The target is bacterial osmotically inducible protein C.

Target sequence: MQTYQVRVERVDAQHARAFVRSYALELGARRADTEAGFNPVETLLAATGACLLTSLQFVAETSRIPLDDARVELEATRQDKPPILTRIHYNLHLQSPAPQERLQQLVALAQRNSTVLQTLAQAVELEGTWEVVP

Starting nanobody (VHH), numbered sequentially along the chain: DVQLVESGGGLVQPGGSLRLSCAASGFIESIYGMGWFRQAPGKEREFIGSINWNGRMTFYAVSEKGRFTISRDNSKNTLYLQMNSLRPEDTAVYYCAALVIEDFSASYYWGQGTLVTVSS

A model of the two together, with the target as the first chain:
Amino acid sequence: MQTYQVRVERVDAQHARAFVRSYALELGARRADTEAGFNPVETLLAATGACLLTSLQFVAETSRIPLDDARVELEATRQDKPPILTRIHYNLHLQSPAPQERLQQLVALAQRNSTVLQTLAQAVELEGTWEVVP
Amino acid sequence: DVQLVESGGGLVQPGGSLRLSCAASGFIESIYGMGWFRQAPGKEREFIGSINWNGRMTFYAVSEKGRFTISRDNSKNTLYLQMNSLRPEDTAVYYCAALVIEDFSASYYWGQGTLVTVSS
């Protein structure tokens, strides 16, 4: 069983800072301010993407499915009342010579092994697409 | 073991619609997700889309562009594929597949396939 801890402090009207161990992450803390950095939703999507890419690499190596490179684009849909994310769509760009059924095995295994995706799926609809790139 | 039985294939004219069904039986508690593939003569088996056991995580091949929709009933034993705006290029044998994951190993169970023919 693992536990995780992060400390977050307001720095000023537009910024917050997160701390863990020796690391710090600058965050935007003002609504509709695109100049202040990643807002909380964007930070959530970044963490989701990072978790997915990490899981893809691990599963590809463990299952011996060739994966030369991967990247992901994510978007989320928010409703106003109540203010929740209703859907996250993510598109994976996979550089791999593997046949499609092996690639679907790969992405399903990566999804199964992603703490962030499995947690979000309890409240948010997750829709993935993937495509092979050269 | 898991058994999958597809139904609903047949002949349809271009522009038409068809709904495929897949009934799952056997040791269904082991299924992580279910999906659809297709294989046209002389081509590799193509992924269409899938949905996991809780219904909240889906995958689609980018090429399908929303003409095809995957769903399952509340019992989670039956998977559907709704196909709209069908074209002759959609002619293929359509396979239901169940994905079973154990640790870091994934295995598919396959149905026998149902033929869809799109022609004038």

All structures and binding effects are predictions from modelled interfaces, not measurements.

## Design 1: S50N

With S50N in CDR2, predicted binding is weaker than for the starting sequence, which remains the current lead. Binder Ser50 hydrogen-bonds to Gln104 on a target helix, whereas the longer asparagine only grazes it. A new hydrogen bond from binder Asn52 to target Gln111 apparently does not make up the loss.

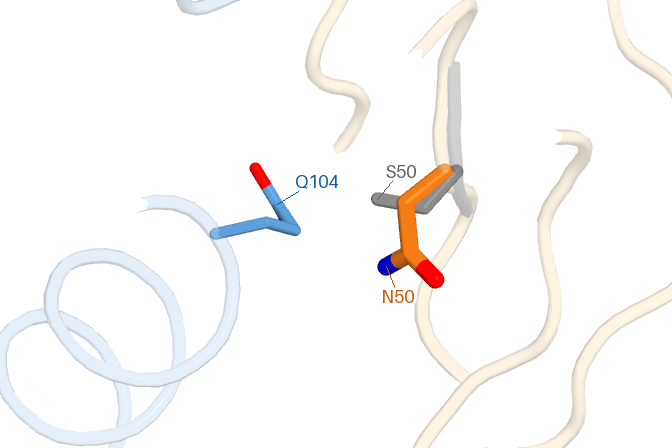
S50N beside target Gln104, with the old side chain in gray, the new one in orange and the target in blue. Here and below, any dashes link polar atoms that lie close in one sampled model; only those that persist from model to model count as bonds in the text.

## Design 2: Y108W

Following Y108W in CDR3, the nanobody is expected to bind about as tightly as the current lead, and the mutation is not kept. Binder Tyr108 rests against target Glu101 and Gln105. Tryptophan instead lies against target Gln104 and hydrogen-bonds to the Glu101 backbone, while the backbone of binder Asp103 gains a bond to target Arg112. The exchange appears roughly even.

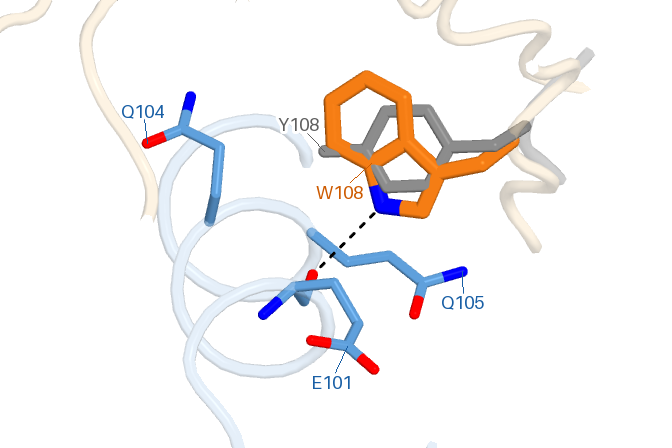
Y108W with target Glu101, Gln104 and Gln105.

## Design 3: W53R

The sequence containing W53R in CDR2 is predicted to bind more tightly and becomes the current lead. Neither tryptophan nor arginine makes a stable target contact here. Elsewhere, binder Arg56 and Val62 lose their packing against target Ala123 and Thr129, respectively. The contacts do not explain the gain.

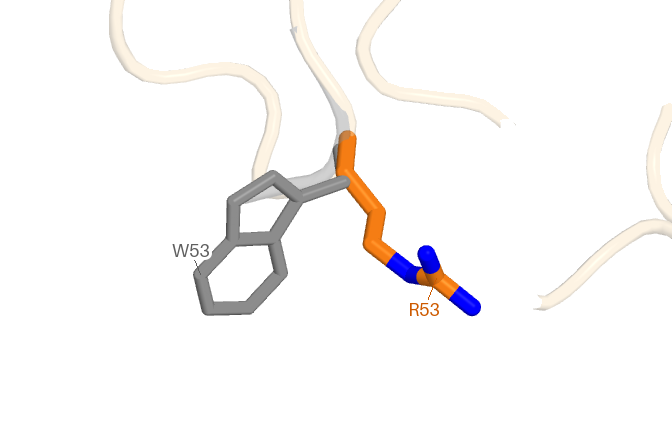
W53R, with no target residue near enough to be drawn.

## Design 4: Y108N

With Y108N in CDR3, predicted binding is stronger, and this design becomes the current lead. Ring packing against target Glu101 and Gln105 gives way to hydrogen bonds with Glu101 and Gln104, although binder Ser50 loses its own bond to Gln104. A small amide that both donates and accepts hydrogen bonds plausibly suits this polar helix face better than either aromatic residue.

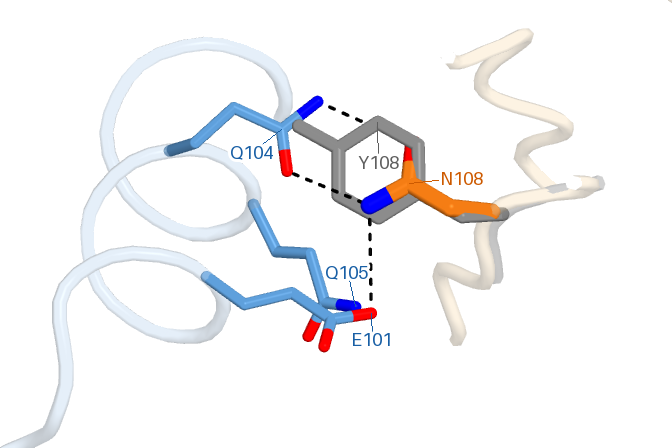
Y108N with target Glu101, Gln104 and Gln105.

## Design 5: I101H and D103Y

Following I101H and D103Y in CDR3, the nanobody is expected to bind far less tightly, and neither is kept. Binder Ile101 covers target Ala108, Leu109 and Arg112; histidine retains Leu109 and hydrogen-bonds to Arg112 but leaves Ala108. Binder Asp103 has only marginal contact, and tyrosine makes none that persists. Binder Tyr32, Phe104 and Asn108 also lose hydrogen bonds. Poorer nonpolar packing may unsettle the loop, but the pair leaves the cause unresolved.

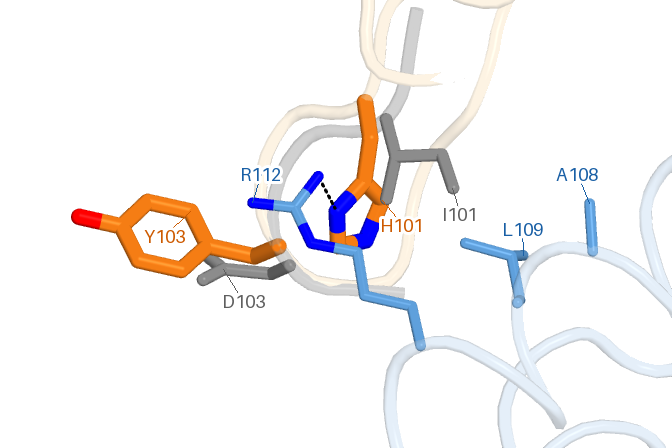
I101H and D103Y with target Ala108, Leu109 and Arg112.

## Design 6: Y32D and A106N

The sequence containing Y32D in CDR1 and A106N in CDR3 is predicted to bind far more loosely, so the current lead stands. Binder Asp32 forms a salt bridge with target Arg112 but lacks the tyrosine's hydrogen bond to Gln111. Binder Asn106 keeps the alanine's contact with target Leu109 and loses Gln105, while binder Asn108 no longer bonds to target Glu101. Either mutation could be responsible, and the new charge pair does not compensate.

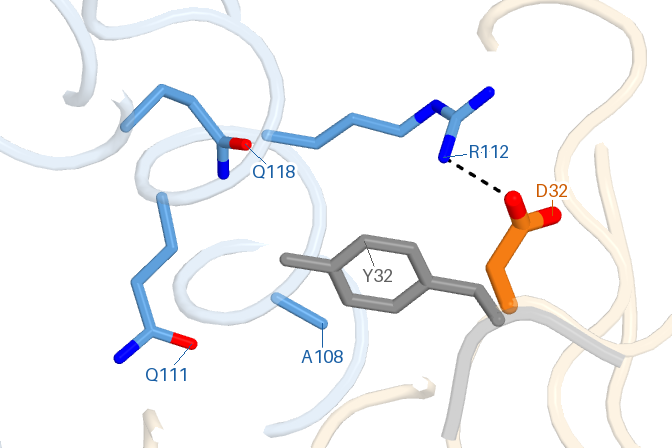
Y32D with target Ala108, Gln111, Arg112 and Gln118.

## Design 7: D103G

With D103G in CDR3, predicted binding is about the same as for the current lead, which is retained. Aspartate and glycine both merely brush target Leu109 and Arg112, suggesting that this side chain contributes little despite the nearby positive charge.

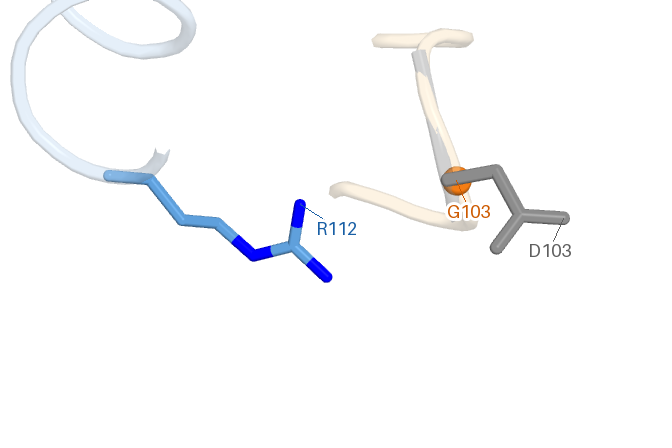
D103G with target Arg112.

## Design 8: R56Y and T58S

Following R56Y and T58S in CDR2, the nanobody is expected to bind less tightly, and the pair is dropped. These positions pair backbone to backbone with Leu126 and Gly128 of a target strand, and that pairing survives. Tyrosine, however, lacks the hydrogen bonds from binder Arg56 to the backbone of target Ala121 and Ala123. Serine also removes threonine's strand-favoring branch, so either mutation may contribute.

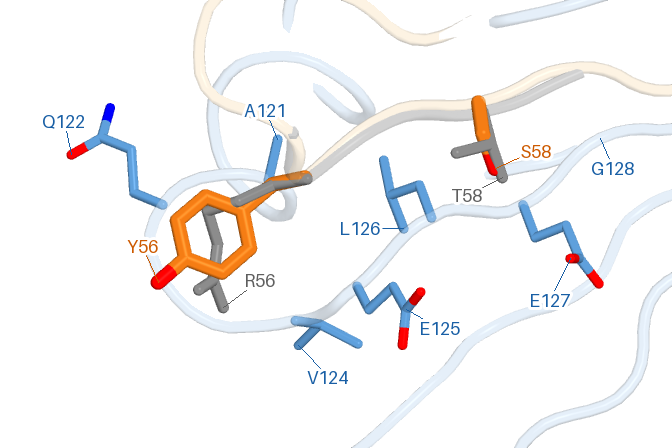
R56Y and T58S with target residues including Ala121, Leu126 and Gly128.

## Design 9: Y32F and R56D

The sequence containing Y32F in CDR1 and R56D in CDR2 is predicted to bind more loosely and is set aside. Binder Phe32 lies against target Ala108 and Arg112 but has no hydroxyl to bond with Gln111. Binder Asp56 keeps the strand pairing and touches target Ala121, yet cannot donate arginine's hydrogen bonds to the Ala121 and Ala123 backbone. Both sites lose polar contacts, and their effects cannot be separated.

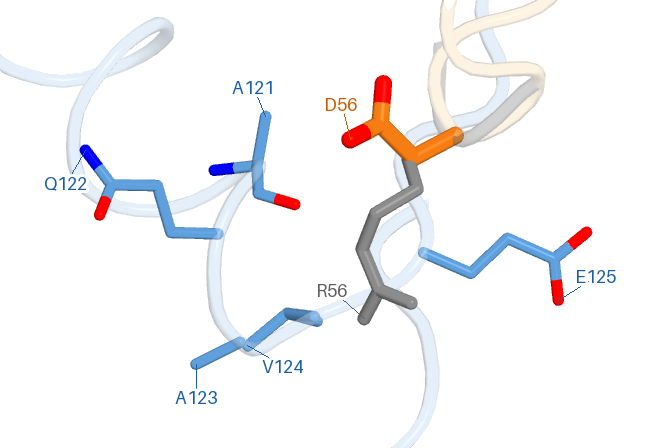
R56D with target Ala121 through Glu125.

## Design 10: F104I

With F104I in CDR3, predicted binding is weaker than for the current lead, so phenylalanine stays. Its ring sits against Phe58, Val59 and Thr62 on a target helix. Isoleucine preserves the backbone hydrogen bond to target Ser63 but packs only against Thr62, probably covering too little of this largely nonpolar patch.

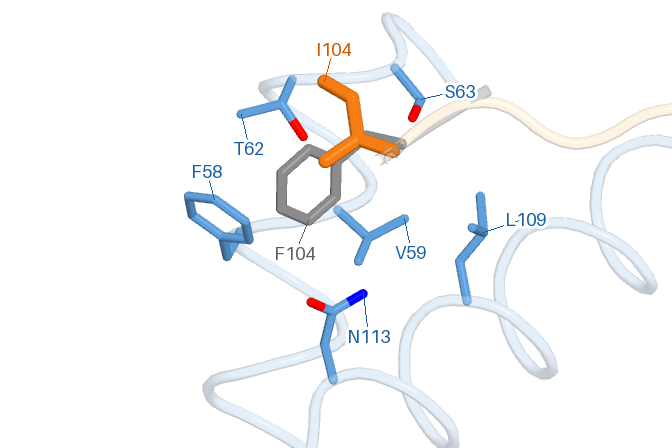
F104I with target residues including Phe58, Val59, Thr62 and Ser63.

## Design 11: F104E

Following F104E at the same position, the nanobody is expected to bind far less tightly, and the mutation is discarded. Packing against target Phe58, Val59 and Thr62 disappears along with the bond to Ser63, leaving only glancing contacts. The larger penalty than for isoleucine is consistent with a charged side chain being costly to bury against a hydrophobic surface.

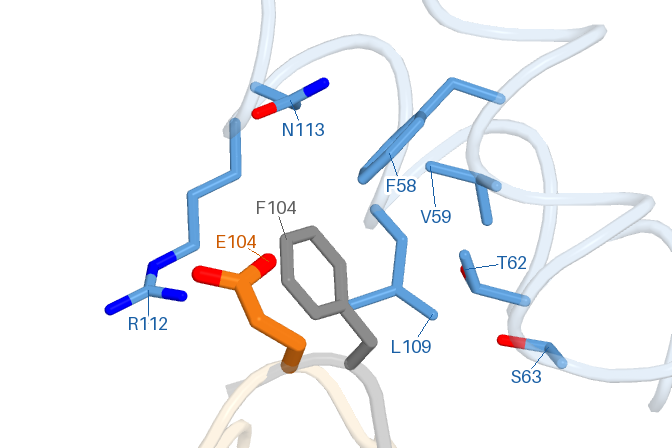
F104E with target residues including Phe58, Thr62, Ser63 and Arg112.

## Design 12: L99K

The sequence containing L99K in CDR3 is predicted to bind far more loosely and is not kept. Binder Leu99 makes only light contact with target Gln104, Gln105 and Ala108. The lysine variant cannot be placed reliably on the target, so its contacts are unknown. A long, charged side chain might crowd the interface or disturb the base of the loop.

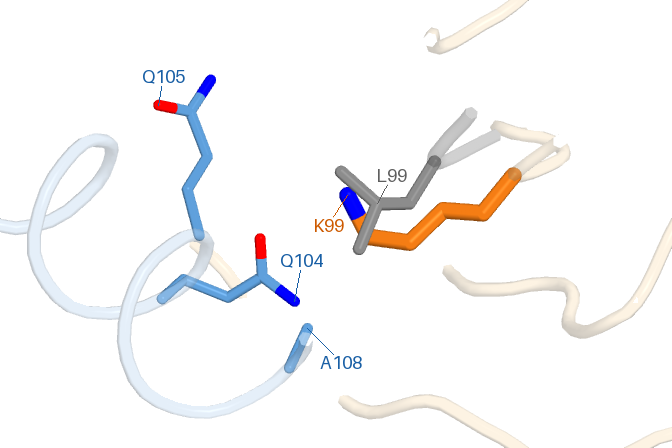
L99K with target Gln104, Gln105 and Ala108.

## Design 13: R56Q and D103E

With R56Q in CDR2 and D103E in CDR3, predicted binding is about unchanged, and the current lead stands. Binder Gln56 keeps the pairing with target Leu126 and touches Ala121, but loses the hydrogen bonds to the Ala121 and Ala123 backbone. Binder Glu103 gains a backbone bond to target Arg112. Either the bonds made by binder Arg56 are dispensable, or the second mutation offsets their loss.

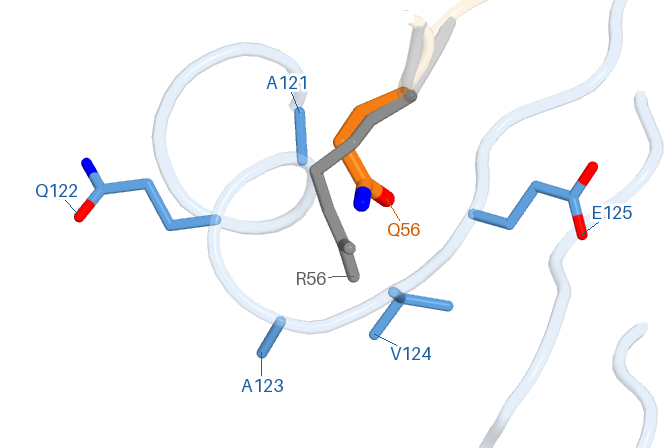
R56Q with target Ala121 through Glu125.

## Design 14: F59P

Following F59P in CDR2, the nanobody is expected to bind far less tightly, so phenylalanine is retained. Binder Phe59 bridges the target's helix and strands, contacting Tyr90, Val107, Gln111, Gly128 and Trp130. No dependable binding arrangement emerges for the variant. Proline removes the aromatic ring and restricts the backbone, which probably also distorts the neighboring strand pairing.

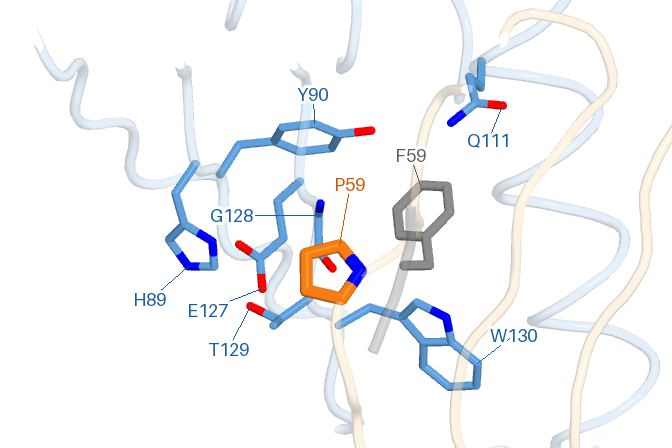
F59P laid onto the earlier design's pose, with target residues including Tyr90, Gln111, Gly128 and Trp130.

## Design 15: M57G

The sequence containing M57G in CDR2 is predicted to bind far more loosely and is dropped. Binder Met57 fits against target Gln111, Ala121 and Leu126, a surface that glycine scarcely reaches. Binder Tyr32 also loses its bond to target Gln111, and binder Phe59 and Tyr60 lose packing against target Trp130 and Glu127, respectively. An unfilled space and a more flexible backbone could explain these wider losses.

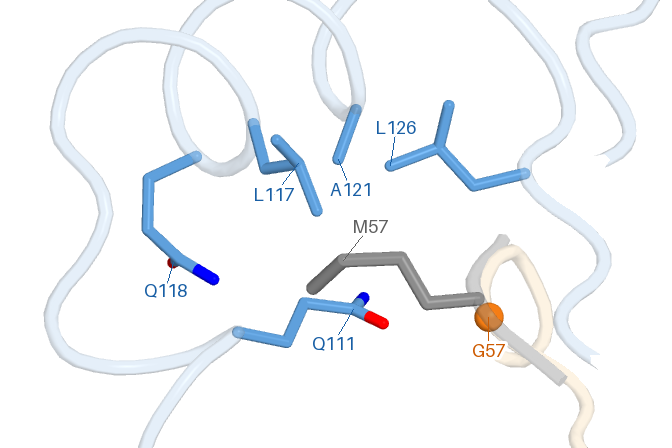
M57G with target residues including Gln111, Ala121 and Leu126.

## Design 16: T58N

With T58N in CDR2, predicted binding is weaker, and the current lead is unchanged. Both residues pair through the backbone with target Leu126 and Gly128, and binder Arg56 even gains packing against target Ala123, so the contacts do not explain the decline. Threonine's preference for strand geometry is a possible reason, and would also fit the design containing T58S.

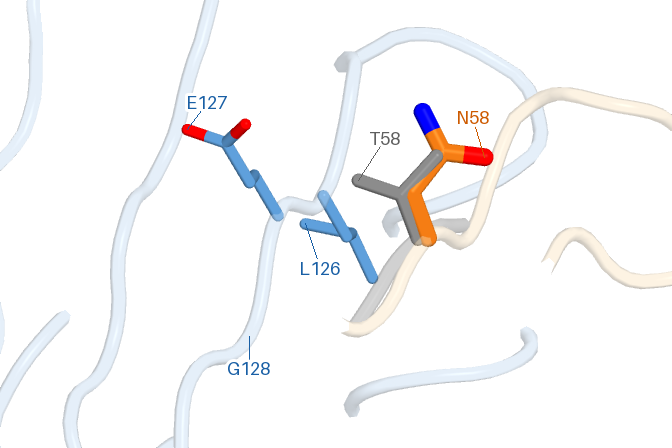
T58N with target Leu126, Glu127 and Gly128.

## Design 17: G33D and S107T

Following G33D in CDR1 and S107T in CDR3, the nanobody is expected to bind more tightly, and both mutations enter the current lead. Binder Asp33 lightly touches target Gln104 and Ala108, where glycine has no lasting contact. Binder Thr107, like serine, only skims target Gln105. Their neighbors gain more: binder Tyr32 now rests against target Ala108, and the backbone of binder Ala106 hydrogen-bonds to target Gln105. The benefit may come from better seating of the loops, but cannot be assigned to either mutation.

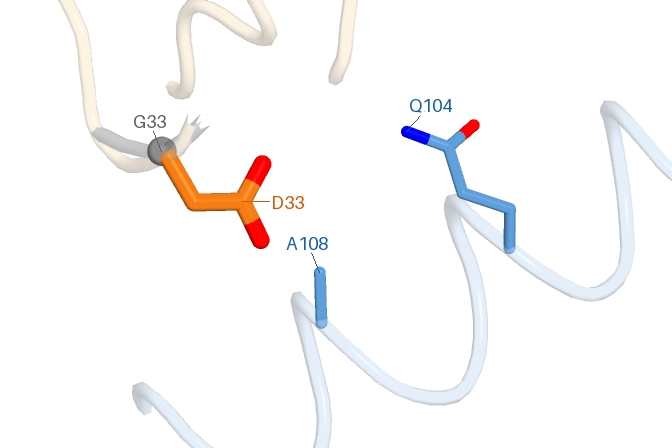
G33D with target Gln104 and Ala108.

## Design 18: D103G and F104L

The sequence containing D103G and F104L in CDR3 is predicted to bind with about unchanged tightness and is not adopted. Binder Gly103 lacks the backbone bond to target Arg112 that aspartate makes in the current lead. Binder Leu104 loses target Val59 and Asn113 but retains Phe58, Thr62 and the bond to Ser63. Unlike isoleucine or glutamate, leucine still reaches target Phe58, which may explain why it is tolerated in this pair.

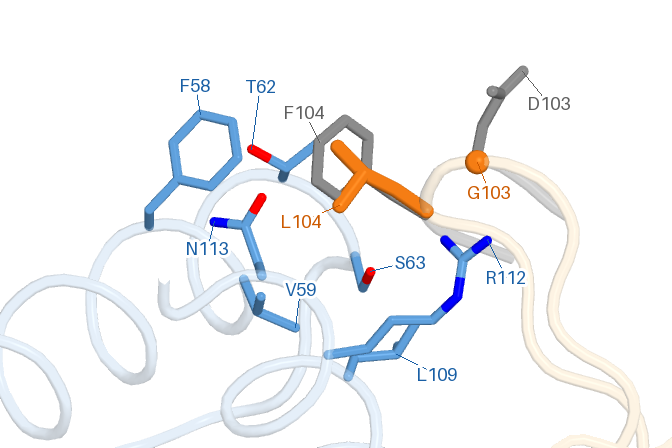
F104L and D103G with target residues including Phe58, Thr62, Ser63 and Arg112.

## Final design

Design 17 is the best overall. It carries G33D, W53R, S107T and Y108N, has a confidently modelled interface, and is predicted to bind far more tightly than the starting nanobody.

Final sequence: DVQLVESGGGLVQPGGSLRLSCAASGFIESIYDMGWFRQAPGKEREFIGSINRNGRMTFYAVSEKGRFTISRDNSKNTLYLQMNSLRPEDTAVYYCAALVIEDFSATNYWGQGTLVTVSS

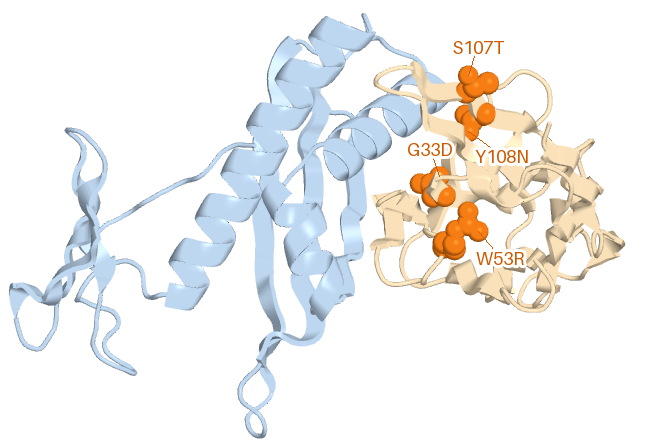
The final complex, with the target in pale blue, the binder in pale orange and the side chains that differ from the start as orange spheres.

## What the target wants from a binder

The predictions favor a binder strand, spanning positions 56 to 60, that pairs its backbone with target Leu126, Gly128 and Trp130. Within it, they favor substantial hydrophobic side chains, as in Met57 and Phe59, with threonine between them. CDR3 supplies another anchor at position 104, where phenylalanine, or apparently leucine, reaches target Phe58.

Along the target helix from Glu101 to Arg112, the predictions favor a small hydrogen-bonding amide over an aromatic ring at binder position 108. Binder Tyr32, which both packs and hydrogen-bonds, and the nonpolar Ile101 and Ala106 also seem worth keeping, although that evidence comes only from paired mutations. Binder Arg53 and the combination of Asp33 and Thr107 are favored despite little direct contact, while position 103 tolerates glycine.

In the binder, the predictions disfavor glycine at 57, proline at 59, lysine at 99, glutamate or isoleucine at 104, and asparagine at 50 or 58. An added salt bridge or hydrogen bond does not ensure stronger predicted binding when established contacts are lost with it.